# A nanobody against the helices of an acyl carrier protein

How can a binder grip a surface where greasy side chains lie among charged ones? Covering the hydrophobic groups is favorable, but any charge buried along with them needs a partner to replace the water it loses. That is the problem posed by this mostly helical, acid-rich site on an acyl carrier protein from Marinoscillum sp. Every structure here is computed, and every binding verdict comes from assessing those models rather than from measurement.

Target sequence: MITTAEIESLIKEMISKETGIRLTDMSSQSSFHQLGLDSVNSLFLLGDLEDALNLDIDPLSLYDNPTIESFSAYINDLQNARI

Starting nanobody: QVQLQESGGGLVQPGGSLRLSCAASGTISNIFYMGWYRQAPGKERELVASIFRDGYTNYAESVEGRFTISRDNVKNTLYLQMNSLKPEDTAMYYCRDIIDGSWGQGTQVTVSS

The two are predicted to dock like this:
């Protein structure tokens, strides 16, 4: 099962794919807003994560978990709750 | 769960090349996110290169331009082509299905004169 740290890496790589931001320019503490993700790019990120992890992710969870670190922890919890 | 086996490591001189292979027991084409990691003595395991199912790749800054990750869905194999090798590339190299969390056993790469 993918770990929280690996979910962070996956999210960073997906953001890099969409925006061109280098992996070395992102940290766990980076917020999606600070990285320049708009509403559309955020929905594409969620769709990619849903496909990769076979999850159903509430778009509002990005407001509750606005950093790579916090959102990765939320995704890990969501993944573990779907036994 | 996919079982993974690395090969292709060895001893090579600086500036040399190696190609690592990772044979998978399952169907690799369904794996969304795979990668190569390495662990040098006394250091933590680090992601070196990754590849998405659609072919999009990412590389650690230290290897960009020198290493190329690829996948062959027919042979069910993940590759890492390593060119212009440096002594700091010396490490145990592992392939991984990152979504599943499966690790290979590792293959040693040693770059020394």
């Amino acid at each position: 099962m993918i770990t929280t740290a690996e979910i962070e890496s996956l999210i960073k790589e997906m953001i890099s794919k969409e925006t061109g931001i280098r992996l070395t320019d992102m940290s766990s503490q980076s917020s999606f807003h600070q990285l320049g993700l708009d509403s559309v790019n955020s929905l594409f990120l969620l769709g990619d994560l849903e496909d990769a992890l076979n999850l159903d992710i509430d778009p509002l969870s990005l407001y509750d978990n606005p950093t790579i670190e916090s959102f990765s922890a939320y995704i890990n919890d969501l993944q573990n709750a779907r036994i | 769960q996919v079982q993974l086996q690395e090969s292709g490591g060895g001893l090579v001189q600086p500036g040399g090349s190696l190609r690592l292979s990772c044979a998978a027991s399952g169907t690799i084409s369904n794996i969304f996110y795979m990668g190569w990691y390495r662990q040098a003595p006394g250091k933590e395991r680090e992601l070196v290169a990754s590849i998405f199912r659609d072919g999009y790749t990412n590389y650690a800054e230290s290897v960009e331009g020198r290493f190329t990750i690829s996948r062959d869905n027919v042979k069910n194999t993940l590759y890492l082509q390593m060119n212009s090798l440096k002594p700091e590339d010396t490490a145990m190299y592992y392939c991984r299905d990152i979504i599943d969390g499966s690790w290979g056993q590792g293959t040693q790469v040693t770059v020394s004169s």

Numbering is sequential along each chain, not by an antibody scheme. Each round applies its swaps to the parent sequence, the best design so far.

At the outset, the binder's F32, Y33 and F52 cover a stretch including target L10, E13, M14 and A52. Binder R53, D54 and R96 form salt bridges with target D51, K17 and E6, respectively.

## CDR2 and the neighboring loops

Round 1. Do D54->L in CDR2 and G101->N in CDR3 damage the interface? Prediction: yes, binding likely suffers greatly.

No reliable complex emerges. Leucine cannot keep D54's salt bridge to target K17, while G101 has no steady contact to lose. The missing charge is a plausible cause, though the swaps are not separated.

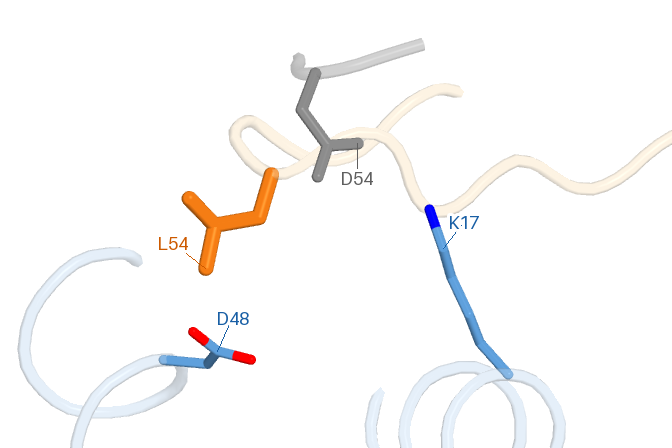
D54->L near target K17 and D48, with the old side chain gray, the new one orange and target residues blue. The close-ups each come from a single predicted structure, whose polar contacts are dashed; some don't hold up in repeat predictions, and the text doesn't count them.

Round 2. How should Y33->W in CDR1 with Y56->F in CDR2 rank against the parent sequence? Prediction: far above it.

Y33 lies against target L10 and E13 and hydrogen-bonds to E13. Tryptophan gives up that bond, but its larger ring system also reaches I2 and S9. F56 rests on target K17 as tyrosine did, and binder N58 loses touch with L23. Both swaps are carried forward.

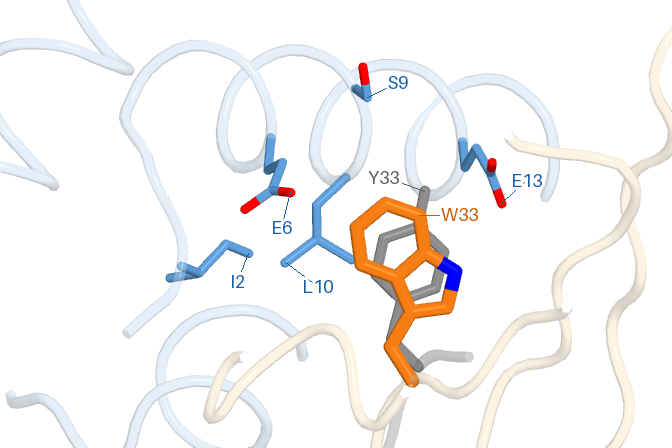
Y33->W beside target I2, E6, S9, L10 and E13.

Round 3. How does the reversal W33->Y stack up on binding? Prediction: far behind the parent sequence.

Tyrosine regains the E13 hydrogen bond but leaves target I2 and S9, while binder I99 picks up A52. Because F56 stays, this isolates position 33, where broad coverage appears to be worth more than that bond.

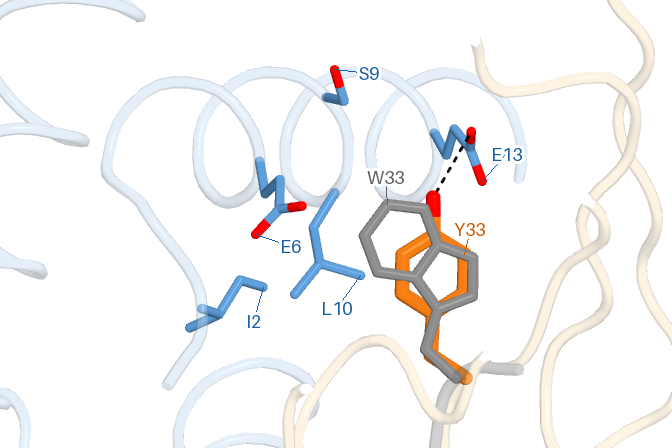
W33->Y beside target I2, E6, S9, L10 and E13.

Round 4. With D54->Q and N58->K in CDR2, does the binder become less sticky? Prediction: yes, much less.

In the parent sequence, D54 pairs with target K17 and N58 hydrogen-bonds to E13. The variant cannot be placed with confidence, so either loss could be responsible.

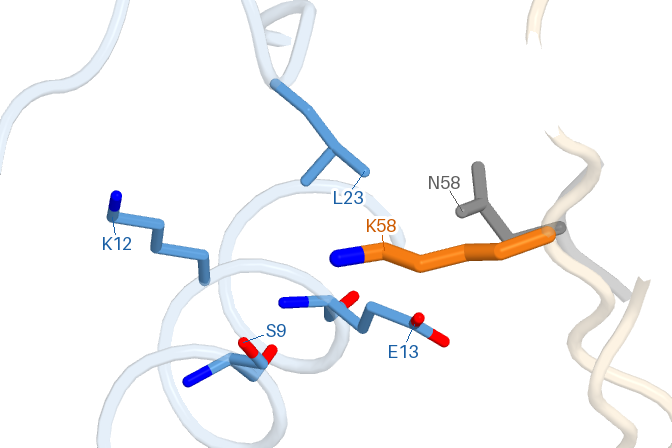
N58->K laid onto the earlier design's pose, with target S9, K12, E13 and L23.

Round 5. Does N58->F harm the interface? Prediction: yes, binding likely suffers.

The ring touches target E13 and L23 but cannot supply asparagine's hydrogen bond. The added hydrophobic contact apparently does not repay leaving the carboxylate with one partner fewer.

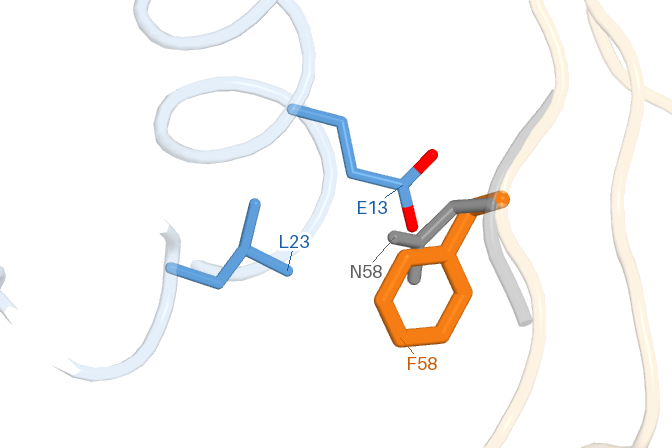
N58->F beside target E13 and L23.

## The surface around target M14 and E13

Round 6. Where should N30->R with F32->N, both in CDR1, be ranked? Prediction: far below the parent sequence.

N30 has no lasting contact, whereas F32 sits against target M14, D48, D51 and A52. Modelling finds no dependable arrangement. Trading that ring for a small amide probably matters, but the arginine may contribute too.

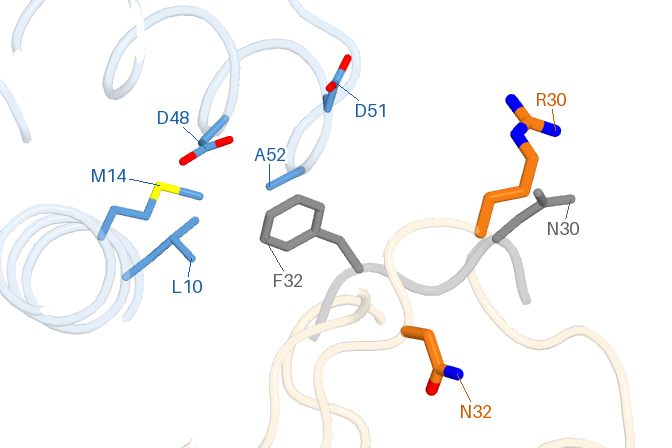
F32->N and N30->R with target L10, M14, D48, D51 and A52.

Round 7. How does F32->W compare on binding? Prediction: ahead of the parent sequence.

Tryptophan keeps phenylalanine's contacts with target M14, D48, D51 and A52 and adds a hydrogen bond to D51. An indole seems well suited to this mixed patch, offering both a flat hydrophobic face and an NH donor. W32 joins the parent sequence.

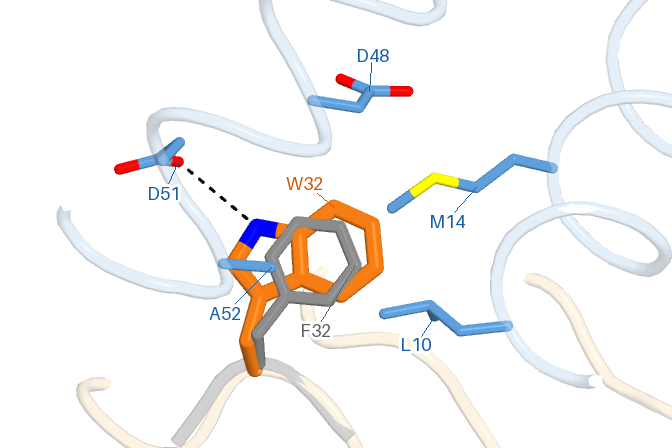
F32->W with target L10, M14, D48, D51 and A52.

Round 8. Do W32->I and, in CDR2, F52->H make the binder less sticky? Prediction: yes, by a wide margin.

Isoleucine lacks W32's breadth and its donor for target D51. Histidine is smaller and more polar than F52, which spans target L10, E13, M14 and K17. No trustworthy model results, and the blame cannot be divided.

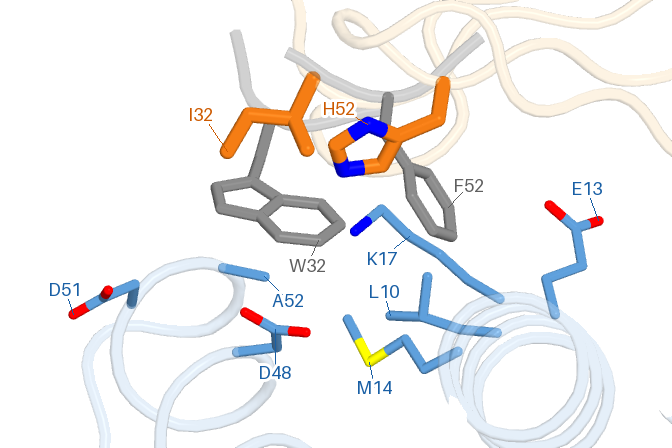
W32->I and F52->H with target L10, E13, M14, K17, D48, D51 and A52.

Round 9. Does S50->Y in CDR2 damage the interface? Prediction: yes, likely severely.

Serine hydrogen-bonds to target E13. Tyrosine also has a hydroxyl, but on a much longer, rigid side chain that may not fit. With no credible complex to inspect, crowding remains an inference.

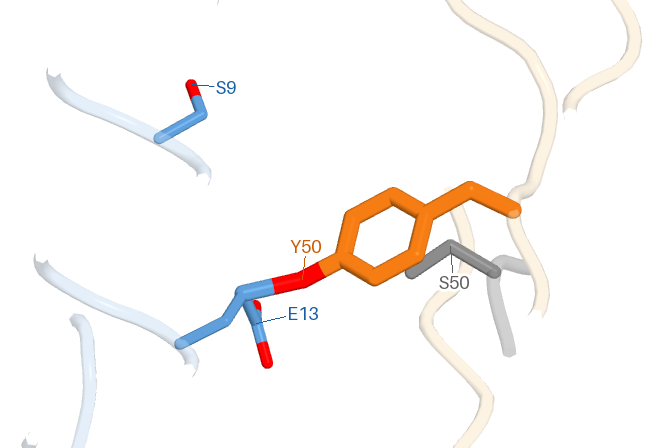
S50->Y near target S9 and E13.

Round 10. How should W32->K with I99->W in CDR3 rank? Prediction: far below the parent sequence.

Lysine might seem apt near target D48 and D51, but it removes the ring covering M14 and A52. I99, which touches target L53 and bonds backbone to backbone with I2, becomes much bulkier. The variant's placement is too uncertain to tell which matters.

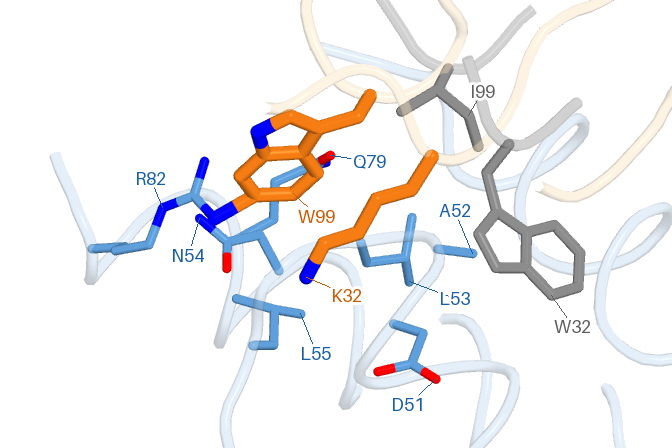
I99->W and W32->K with target D51, A52, L53, N54, L55, Q79 and R82.

## The CDR2 face along target E13 and K17

Round 11. How does S50->H with F56->Y stack up against the parent sequence? Prediction: roughly level.

Histidine preserves the hydrogen bond to target E13 and also leans against that residue. Y56 stays on K17 and adds a hydrogen bond to S16. The extra contacts bring no clear net gain, and neither swap is kept.

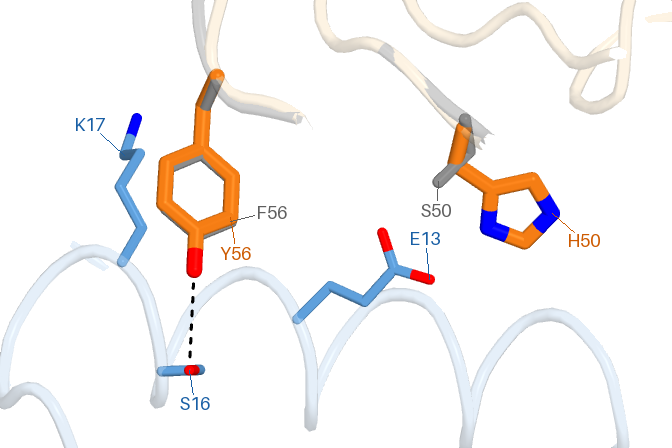
F56->Y and S50->H with target E13, S16 and K17.

Round 12. With F56->L and N58->L, is the binder less sticky? Prediction: yes, far less.

L56 leaves target K17 for E13 and L23, while L58 loses the E13 hydrogen bond and only grazes L23. Binder W33 shifts from L10 and E13 toward E6, S50 loses its bond, and D54 comes near the like-charged E13. The whole interface seems to slip.

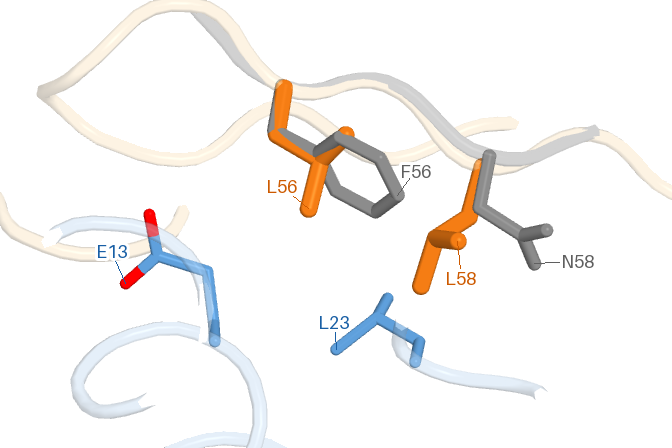
F56->L and N58->L with target E13 and L23, the old binder laid onto the new pose.

Round 13. Does N58->K alone hurt the interface? Prediction: yes, binding likely suffers greatly.

One might expect a salt bridge with target E13, yet lysine finds no stable partner, and the hydrogen bonds from positions 58 and 50 both vanish. The geometry of a short amide appears to count for more than opposite charge. This swap could by itself account for round 4.

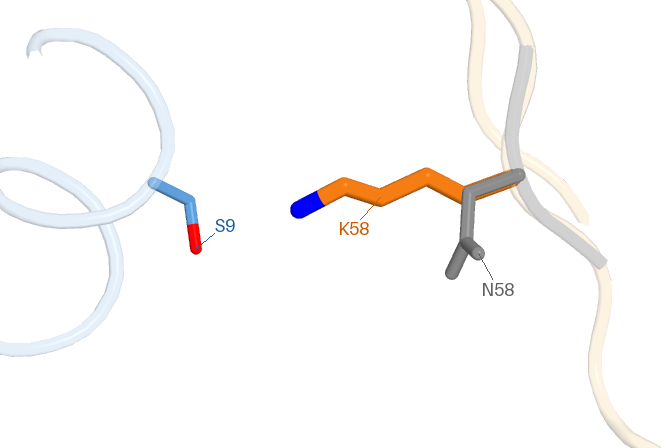
N58->K near target S9, the old binder laid onto the new pose.

Round 14. Where does F52->L rank? Prediction: far below the parent sequence.

Leucine loses target M14 and merely brushes L10, E13 and K17, although binder D54 gains some contact with K17. Hydrophobicity alone seems insufficient without the reach of the phenyl ring.

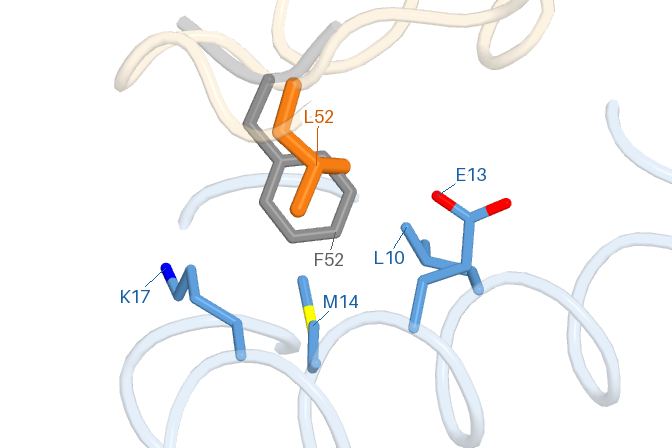
F52->L with target L10, E13, M14 and K17.

Round 15. How does F52->V with R53->Y, also in CDR2, compare? Prediction: far behind the parent sequence.

Valine is smaller still than leucine, and tyrosine cannot maintain R53's salt bridge to target D51. No convincing complex forms in the model. The result fits a need for F52 but leaves R53's own worth unresolved.

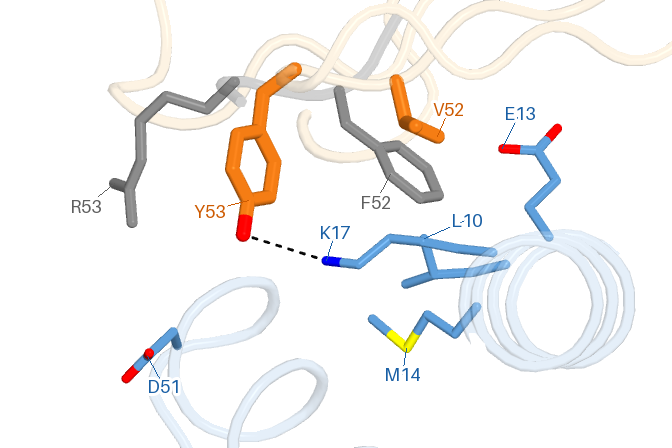
F52->V and R53->Y with target L10, E13, M14, K17 and D51.

## Charges along the helix from target E6 to K17

Round 16. Does W33->R make the binder less sticky? Prediction: yes, much less.

Arginine forms a salt bridge with target E13, hydrogen-bonds to S9 and touches L10. However, it no longer covers I2, and binder I99 loses its backbone bond to that residue. As with tyrosine, polar bonds apparently cannot replace tryptophan's broad face.

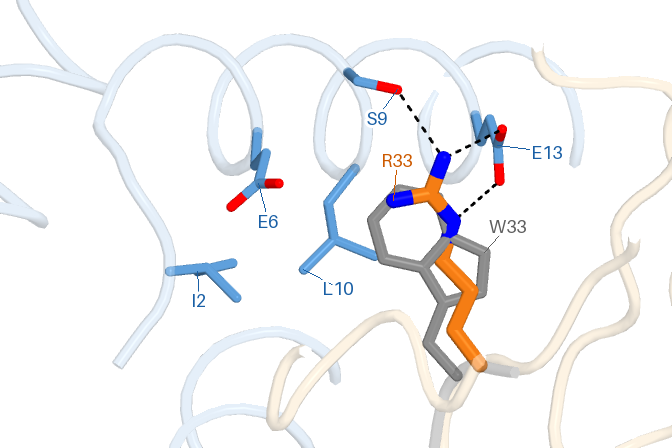
W33->R beside target I2, E6, S9, L10 and E13.

Round 17. Do D54->Y and, in CDR3, R96->I damage the interface? Prediction: yes, likely badly.

The salt bridges to target K17 and E6 both disappear. Y54 lies against K17 and hydrogen-bonds to D48, while I96 makes no steady contact. Binder W33 again slides from L10 and E13 toward E6, and S50 loses its bond. The charge pairs may help hold the binder in register, though neither is tested alone.

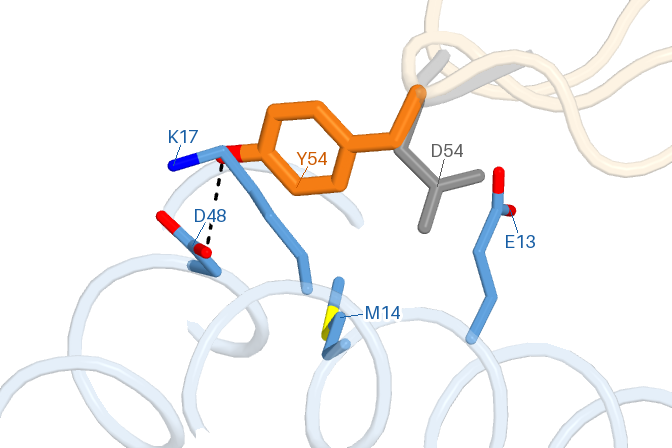
D54->Y with target E13, M14, K17 and D48, the old binder laid onto the new pose.

## The interface as a whole

The best design comes from round 7 and carries F32->W, Y33->W and Y56->F. It is predicted to bind far better than the start, with a confidently modelled interface.

Final nanobody: QVQLQESGGGLVQPGGSLRLSCAASGTISNIWWMGWYRQAPGKERELVASIFRDGFTNYAESVEGRFTISRDNVKNTLYLQMNSLKPEDTAMYYCRDIIDGSWGQGTQVTVSS

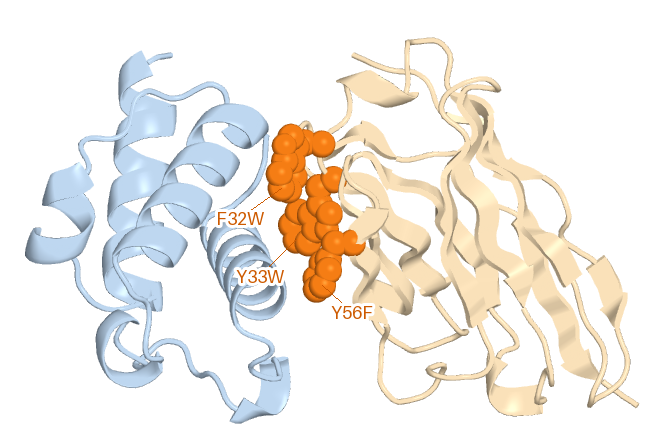
The final complex, with the target pale blue, the binder pale orange and side chains that differ from the start as orange spheres.

The predictions favor three large aromatics on the binder: W32 covering target M14 and A52 while bonding to D51, W33 spanning I2 through to E13, and F52 bridging L10, E13, M14 and K17. They also favor compact hydrogen-bond donors for target E13, namely N58 and S50. Histidine at 50 and tyrosine at 56 are tolerated together.

Binder R53, D54 and R96 supply complementary charges, and I99 and D100 make backbone bonds to the target's N-terminus. These look worth retaining, though no single swap establishes their value. The models argue against shrinking the three aromatics, placing tyrosine at 50, making 58 hydrophobic, or adding positive charge at 33 or 58 simply because the target is acidic.